# Shaping a nanobody against a nematode F-box associated domain

A lone tryptophan stood out in the binding site, held on a loop beside strands rich in charged side chains. It belonged to our target, an F-box associated domain-containing protein from Caenorhabditis remanei.

The target sequence: MLFDLQLEFEKLTISLNSKSDKFLFNQISNKFGLVEDLRISPSWHPGFSPVFTSWPQKIIIMNSAWFTLESLLACPCTRIKLGCSPLGDKDVDEILQKWKAGGFPYLEYLFVEGESISNRWNRWMVIQTDDVSKKATIHTDYKRIEISVTPFD

The starting binder, a nanobody: QVQLVESGGGSVQAGGSLRLSCAASGVTNILNRMGWFRQAPGKQREFVAAIFSDVVTTYYADSVKGRFTITRDNAKNTMYLQMDSLKPEDTAVYYCNAYDLSSWEPVEDYWGQGTQVTVSS

The two are predicted to dock like this:
Amino acid sequence: MLFDLQLEFEKLTISLNSKSDKFLFNQISNKFGLVEDLRISPSWHPGFSPVFTSWPQKIIIMNSAWFTLESLLACPCTRIKLGCSPLGDKDVDEILQKWKAGGFPYLEYLFVEGESISNRWNRWMVIQTDDVSKKATIHTDYKRIEISVTPFD
Amino acid sequence: QVQLVESGGGSVQAGGSLRLSCAASGVTNILNRMGWFRQAPGKQREFVAAIFSDVVTTYYADSVKGRFTITRDNAKNTMYLQMDSLKPEDTAVYYCNAYDLSSWEPVEDYWGQGTQVTVSS
């Protein structure tokens, strides 16, 4: 009840440390469309498998071991940070290929770190959408990929 | 403003143990990941181990699995690397790294200045 009134205009931090926290997540996940900034703090448990029925504008998942490629493909967020992700280079490439084709029209920033991300120390790349309306700067480092999107002028 | 200071480096014979510490100061939010990297002379910096703010999620490079244990004390903003069964190939400067995901700005890394570990045969 309290979260319903505050979610429309506020930042929300959820700490997933207990079964009751998981229960609260599932109860409010259909209201995330009212949240500007959603931060899911660092705890993760092997039995936690939340389903997003709505999405905030910006999301940070500090330990994203449960956050799948399917979820990321469905995420309309403008800024996404995924810590401790199960995703690998091929998964990120699939996201980038969809972005190049005009998908993710609101995406501004994607950060992914995880065991399956290649170690490519301090590498920079620039890519653009097929219609040349946007560019993205890709920075790779130890087990992480950082993608920043800007429009062309 | 966040500063990382490593300690606990030194010299040890092969098979020995060392414990490294990394203390963070100037922290206003919890550091999402703290980790250890190392650089041997003439080689690129390589990942060693990482621990997340939940203090149970850890990752290790294959070369150190089973020999090194990373732990973290969030109350002290300090992480530790217990290095057992040390080998000459573990000789390197060990760097503490951390970053904070809680900001909505692009990620910023923090690095320590390094501590020397030398393992003699």

Every structure and binding outcome here was computed, not measured. Numbering ran sequentially along each chain, without an antibody scheme. Each candidate was built on and compared with the best design so far, the parent sequence.

## D54S, S102T and E105D

The binder's D54, in CDR2, hydrogen-bonded to target N63. In CDR3, S102 and E105 made backbone hydrogen bonds to target R39 and K81, respectively. With these substitutions, the modelled binder appeared to bind just as tightly, and the parent sequence stayed.

S54 lost its bond, T102 lost its own but rested against target R39 and M62, and D105 kept the backbone link. Losses and gains may have cancelled.

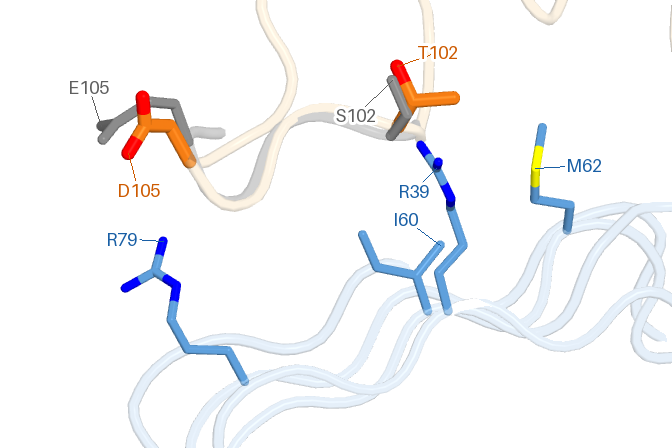
S102T and E105D, with old side chains gray, new ones orange, and target R39, I60, M62 and R79 blue. Dashes in these pictures mark polar contacts in a single prediction; the text follows the consensus of the predictions, so the two can differ.

## D109R

In CDR3, D109 formed a salt bridge with target R144 while sitting near the like-charged target D141. The arginine mutant was predicted to be affinity-reducing and was dropped.

R109 reversed the arrangement, pairing with D141 and facing the positive R144. The original pairing was probably the more valuable.

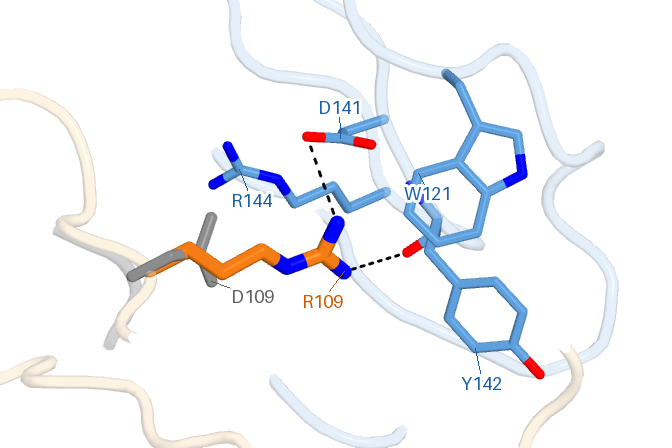
D109R with target W121, D141, Y142 and R144.

## N32Q

N32, in CDR1, lay against target M62. Once it became glutamine, the binder was expected to grip more tightly, and this candidate became the parent sequence.

Q32 hydrogen-bonded to both the target's M62 backbone and E113. One extra methylene apparently let the amide bridge them.

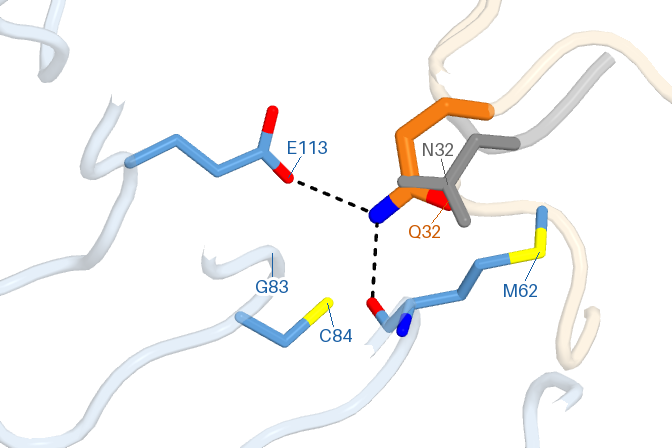
N32Q with target M62, G83, C84 and E113.

## Q32D

That glutamine, spanning target M62 and E113, was next exchanged for aspartate. In silico, affinity fell sharply, so Q32 stayed.

D32 made neither hydrogen bond and only grazed M62. It was probably too short, like asparagine, and also brought a negative charge toward E113.

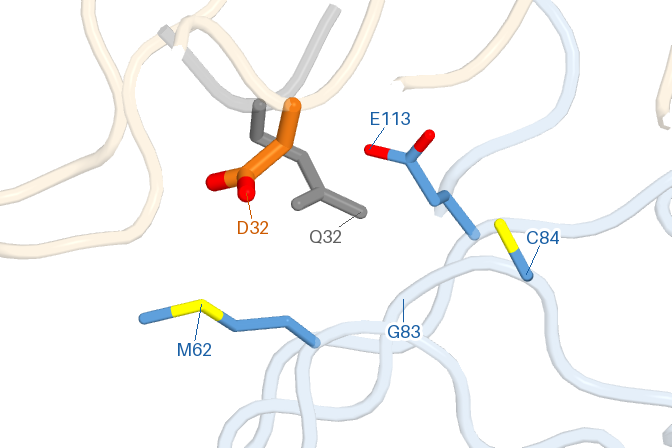
Q32D with target M62, G83, C84 and E113.

## Y59H

In CDR2, Y59 leaned on target E115 and Y142 and hydrogen-bonded to the E115 backbone. With histidine there, predicted binding appeared just as tight, and tyrosine was retained.

H59 gave up the packing but still bonded to E115, which may have sufficed.

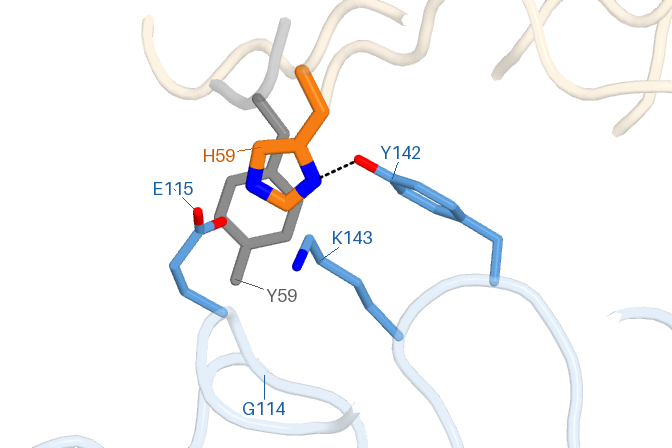
Y59H with target G114, E115, Y142 and K143.

## E105S and D109G

Two CDR3 acids changed together: E105, with its backbone bond to target K81, and D109, the partner of target R144. The prediction classed this mutant as strongly affinity-reducing, and it was discarded.

S105 kept the backbone bond, but G109 made no lasting contact, and binder Q32 and R33 lost hydrogen bonds to target E113 and Y142. Losing the R144 salt bridge plausibly hurt again, although neither substitution was tested alone.

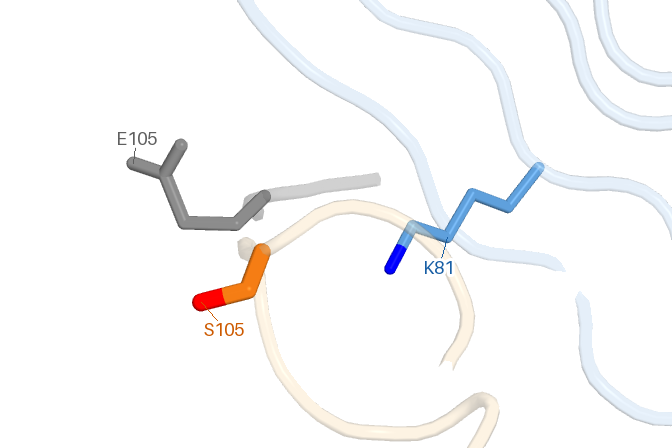
E105S with target K81.

## S53W, W104Y and V107I

S53, in CDR2, only brushed target P42. In CDR3, W104 lay across a target patch including D37, K58 and I60, while V107 touched target K81 and F111. Once all three were replaced, the computed grip tightened, giving a new parent sequence.

W53 settled against target P42 and N63, Y104 hydrogen-bonded to the target backbone at L38 and R39, and I107 added packing against target E146. Binder E105 also gained a salt bridge to target R79. Fuller surface coverage may have helped, but no single substitution could claim the credit.

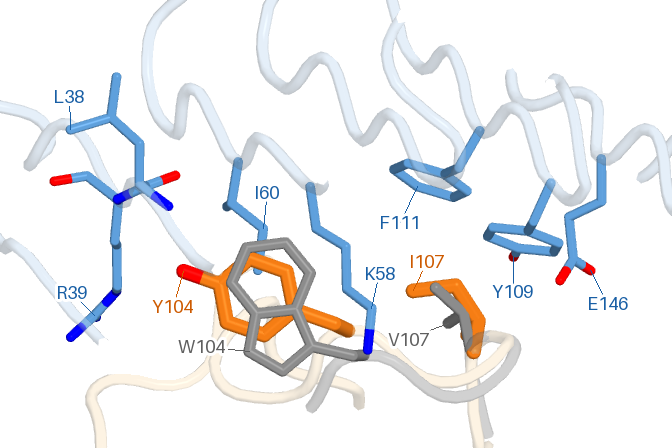
W104Y and V107I with target L38, R39, K58, I60, Y109, F111 and E146.

## S102G and E108Y

Within CDR3, S102 skimmed target I60, and E108 had no stable partner on the target. In silico, the two substitutions raised affinity, and both were carried forward.

Their own contacts did not explain why: G102 still skimmed I60, and Y108 remained unengaged. Elsewhere, binder N29 gained a hydrogen bond to target R39, and binder I30 and W53 met target M62, while some CDR3 contacts disappeared. The loops may have resettled.

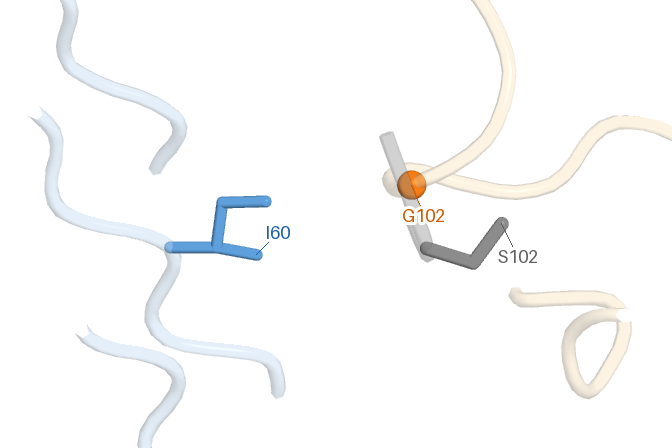
S102G with target I60.

## Y59H on the updated parent sequence

Binder Y59 still touched target E115 and Y142 when histidine was tried again. With this substitution, the modelled binder appeared to hold equally well, and the parent sequence stood.

H59 again bonded to E115, suggesting that tyrosine's packing was dispensable here too.

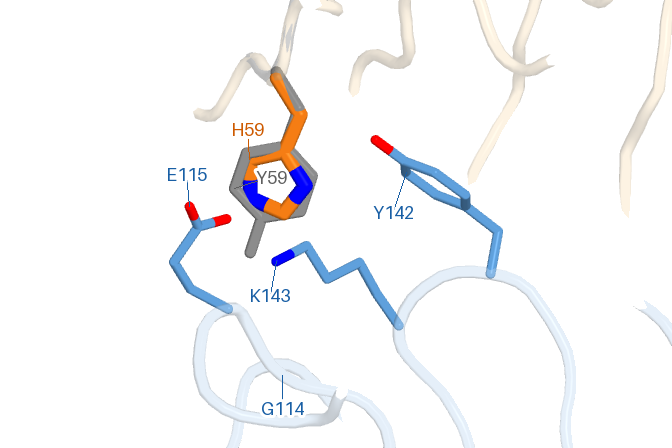
Y59H with target G114, E115, Y142 and K143.

## R33I

R33, in CDR1, hydrogen-bonded to the backbone of target Y142, despite lying near the positive target R144. The isoleucine mutant was computed to be affinity-reducing and was set aside.

I33 found no steady partner, and neighbouring Q32 lost hold of target E113. Arginine's bond, and perhaps its support of Q32, seemed to outweigh the repulsion.

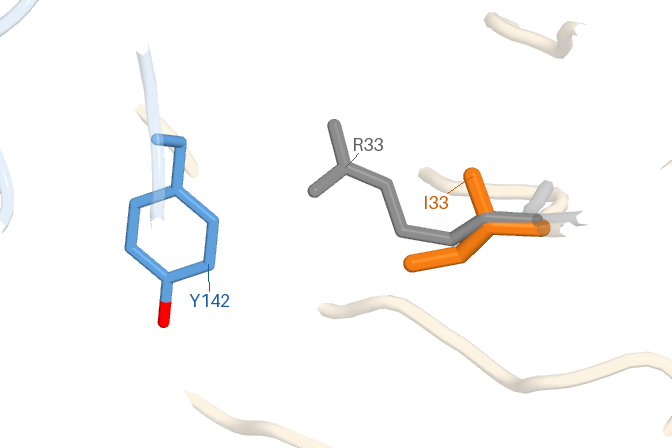
R33I with target Y142.

## N29K and Y59W

N29, in CDR1, bonded to target R39, while binder Y59 sat against target E115 and Y142. Once both were changed, the expected grip was about the same, and neither substitution was kept.

K29 lost contact, whereas W59 traded its hydrogen bond for broader packing that reached target G114 and K143. Either the effects offset each other or both positions were tolerant.

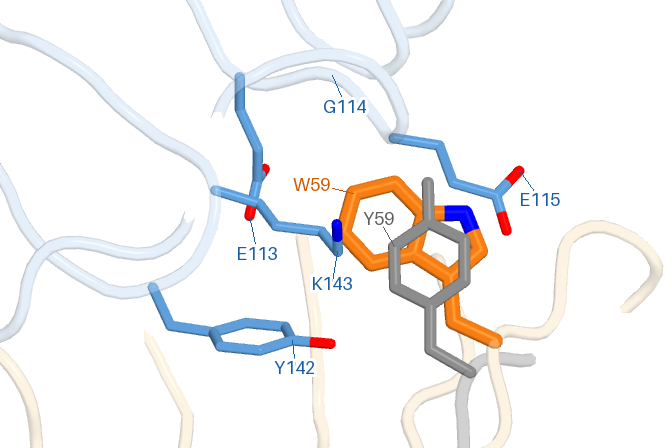
Y59W with target E113, G114, E115, Y142 and K143.

## Y99S, L101D and D109S

In CDR3, Y99 covered target F111, E113 and R144 and hydrogen-bonded to E113. Binder L101 nestled against target I60 and F111, and D109 paired with target R144. In silico, replacing all three greatly lowered affinity, and the candidate was rejected.

The binder could not be placed reliably, leaving no new contacts to interpret. Stripping nonpolar cover from F111 while removing a salt bridge was a plausible cause.

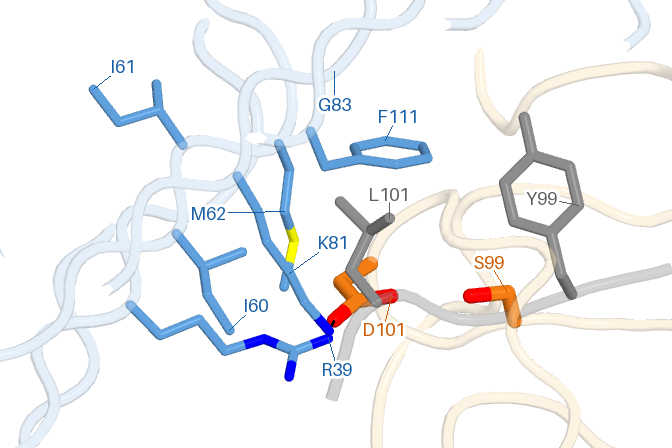
L101D and Y99S with target R39, I60, I61, M62, K81, G83 and F111.

## Y99R, Y104Q and E105I

Binder Y99 lay over target F111 and E113. By now, Y104 made only a backbone bond to target K81, while E105 formed salt bridges with target R79 and K81. With these substitutions, the modelled binder appeared to bind far less tightly, and the parent sequence remained.

R99 paired with E113 but approached the positive target R144. Q104 kept the backbone bond, and I105 lost the salt bridges. Poorer charge matching probably contributed, though the individual effects were not separated.

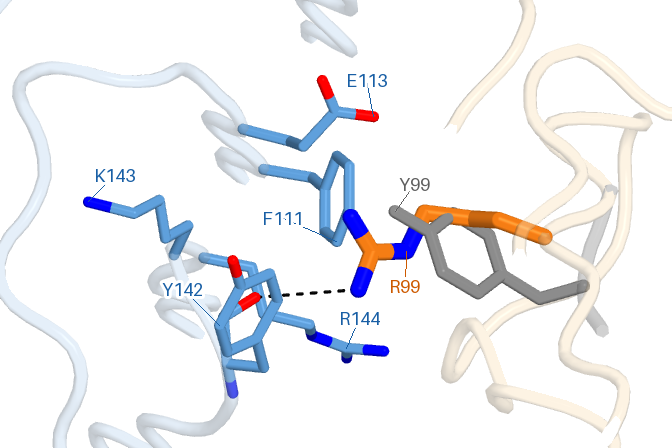
Y99R with target F111, E113, Y142, K143 and R144.

## G102T

G102, in CDR3, had only a glancing contact with target I60. The threonine mutant was predicted to be affinity-neutral, so glycine stayed.

T102 rested on target R39, while binder N29 lost its bond to that arginine, perhaps an even exchange.

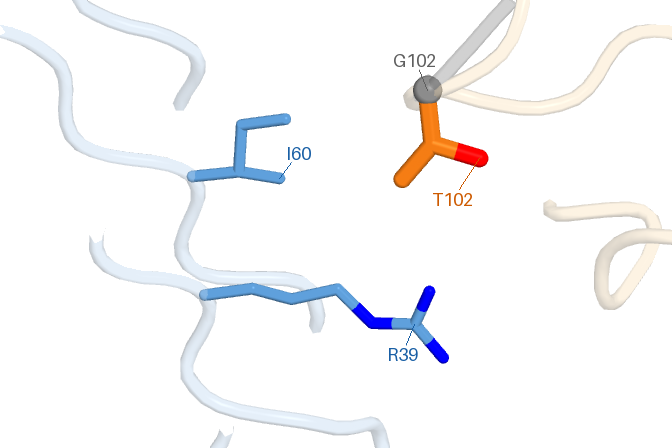
G102T with target R39 and I60.

## Q32V, F52R and Y104E

Binder Q32 bridged target M62 and E113, F52 in CDR2 pressed against target C84 and E113, and Y104 had its backbone bond to target K81. Once these substitutions were made, the predicted grip loosened, and they were not adopted.

V32 could not form glutamine's hydrogen bonds. R52 gained a salt bridge to E113, but binder Y99 lost its bond there, while E104 kept the backbone link. The new charge pair may not have repaid the disrupted hydrogen bonds.

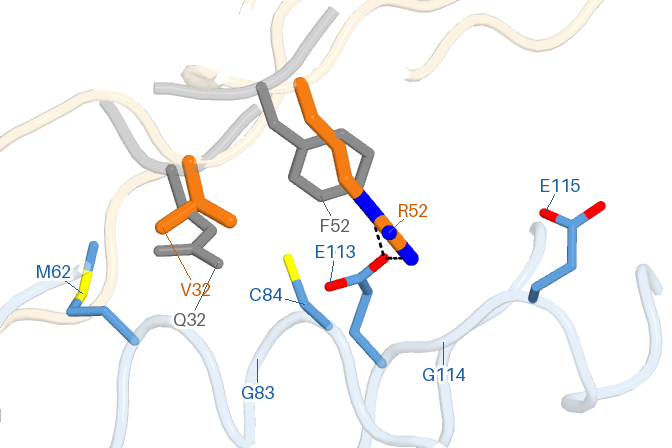
F52R and Q32V with target M62, G83, C84, E113, G114 and E115.

## N32Q, S53W, S102G, W104Y, V107I and E108Y together

The best design carried these six substitutions. It was predicted to bind far better than the starting nanobody, with a confidently modelled interface.

Its sequence: QVQLVESGGGSVQAGGSLRLSCAASGVTNILQRMGWFRQAPGKQREFVAAIFWDVVTTYYADSVKGRFTITRDNAKNTMYLQMDSLKPEDTAVYYCNAYDLGSYEPIYDYWGQGTQVTVSS

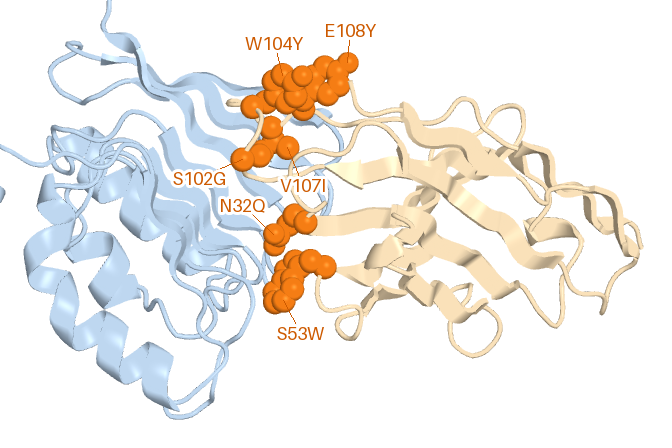
The whole final complex, with the target pale blue, the binder pale orange, and side chains that differed from the start as orange spheres.

So what did this target want? Around target M62, F111 and E113, the predictions favored neutral hydrogen bonding and nonpolar cover: glutamine at binder position 32, the clearest single gain, alongside aromatics at 52 and 99 and leucine at 101. They also favored acids at binder 105 and 109, facing target R79, K81 and R144, and arginine at 33, reaching the target's Y142 backbone. Binder W53, Y104 and I107 were supported only as a group, as were G102 and Y108, while positions 59 and 102 tolerated the alternatives tried.

The predictions disfavored a short or acidic side chain at binder position 32, isoleucine at 33, and loss of the acid at 109. Arginines at 52, 99 or 109 each found a target acid, yet every candidate carrying one had weaker predicted binding, which suggested weighing any new salt bridge against the contacts lost along with it.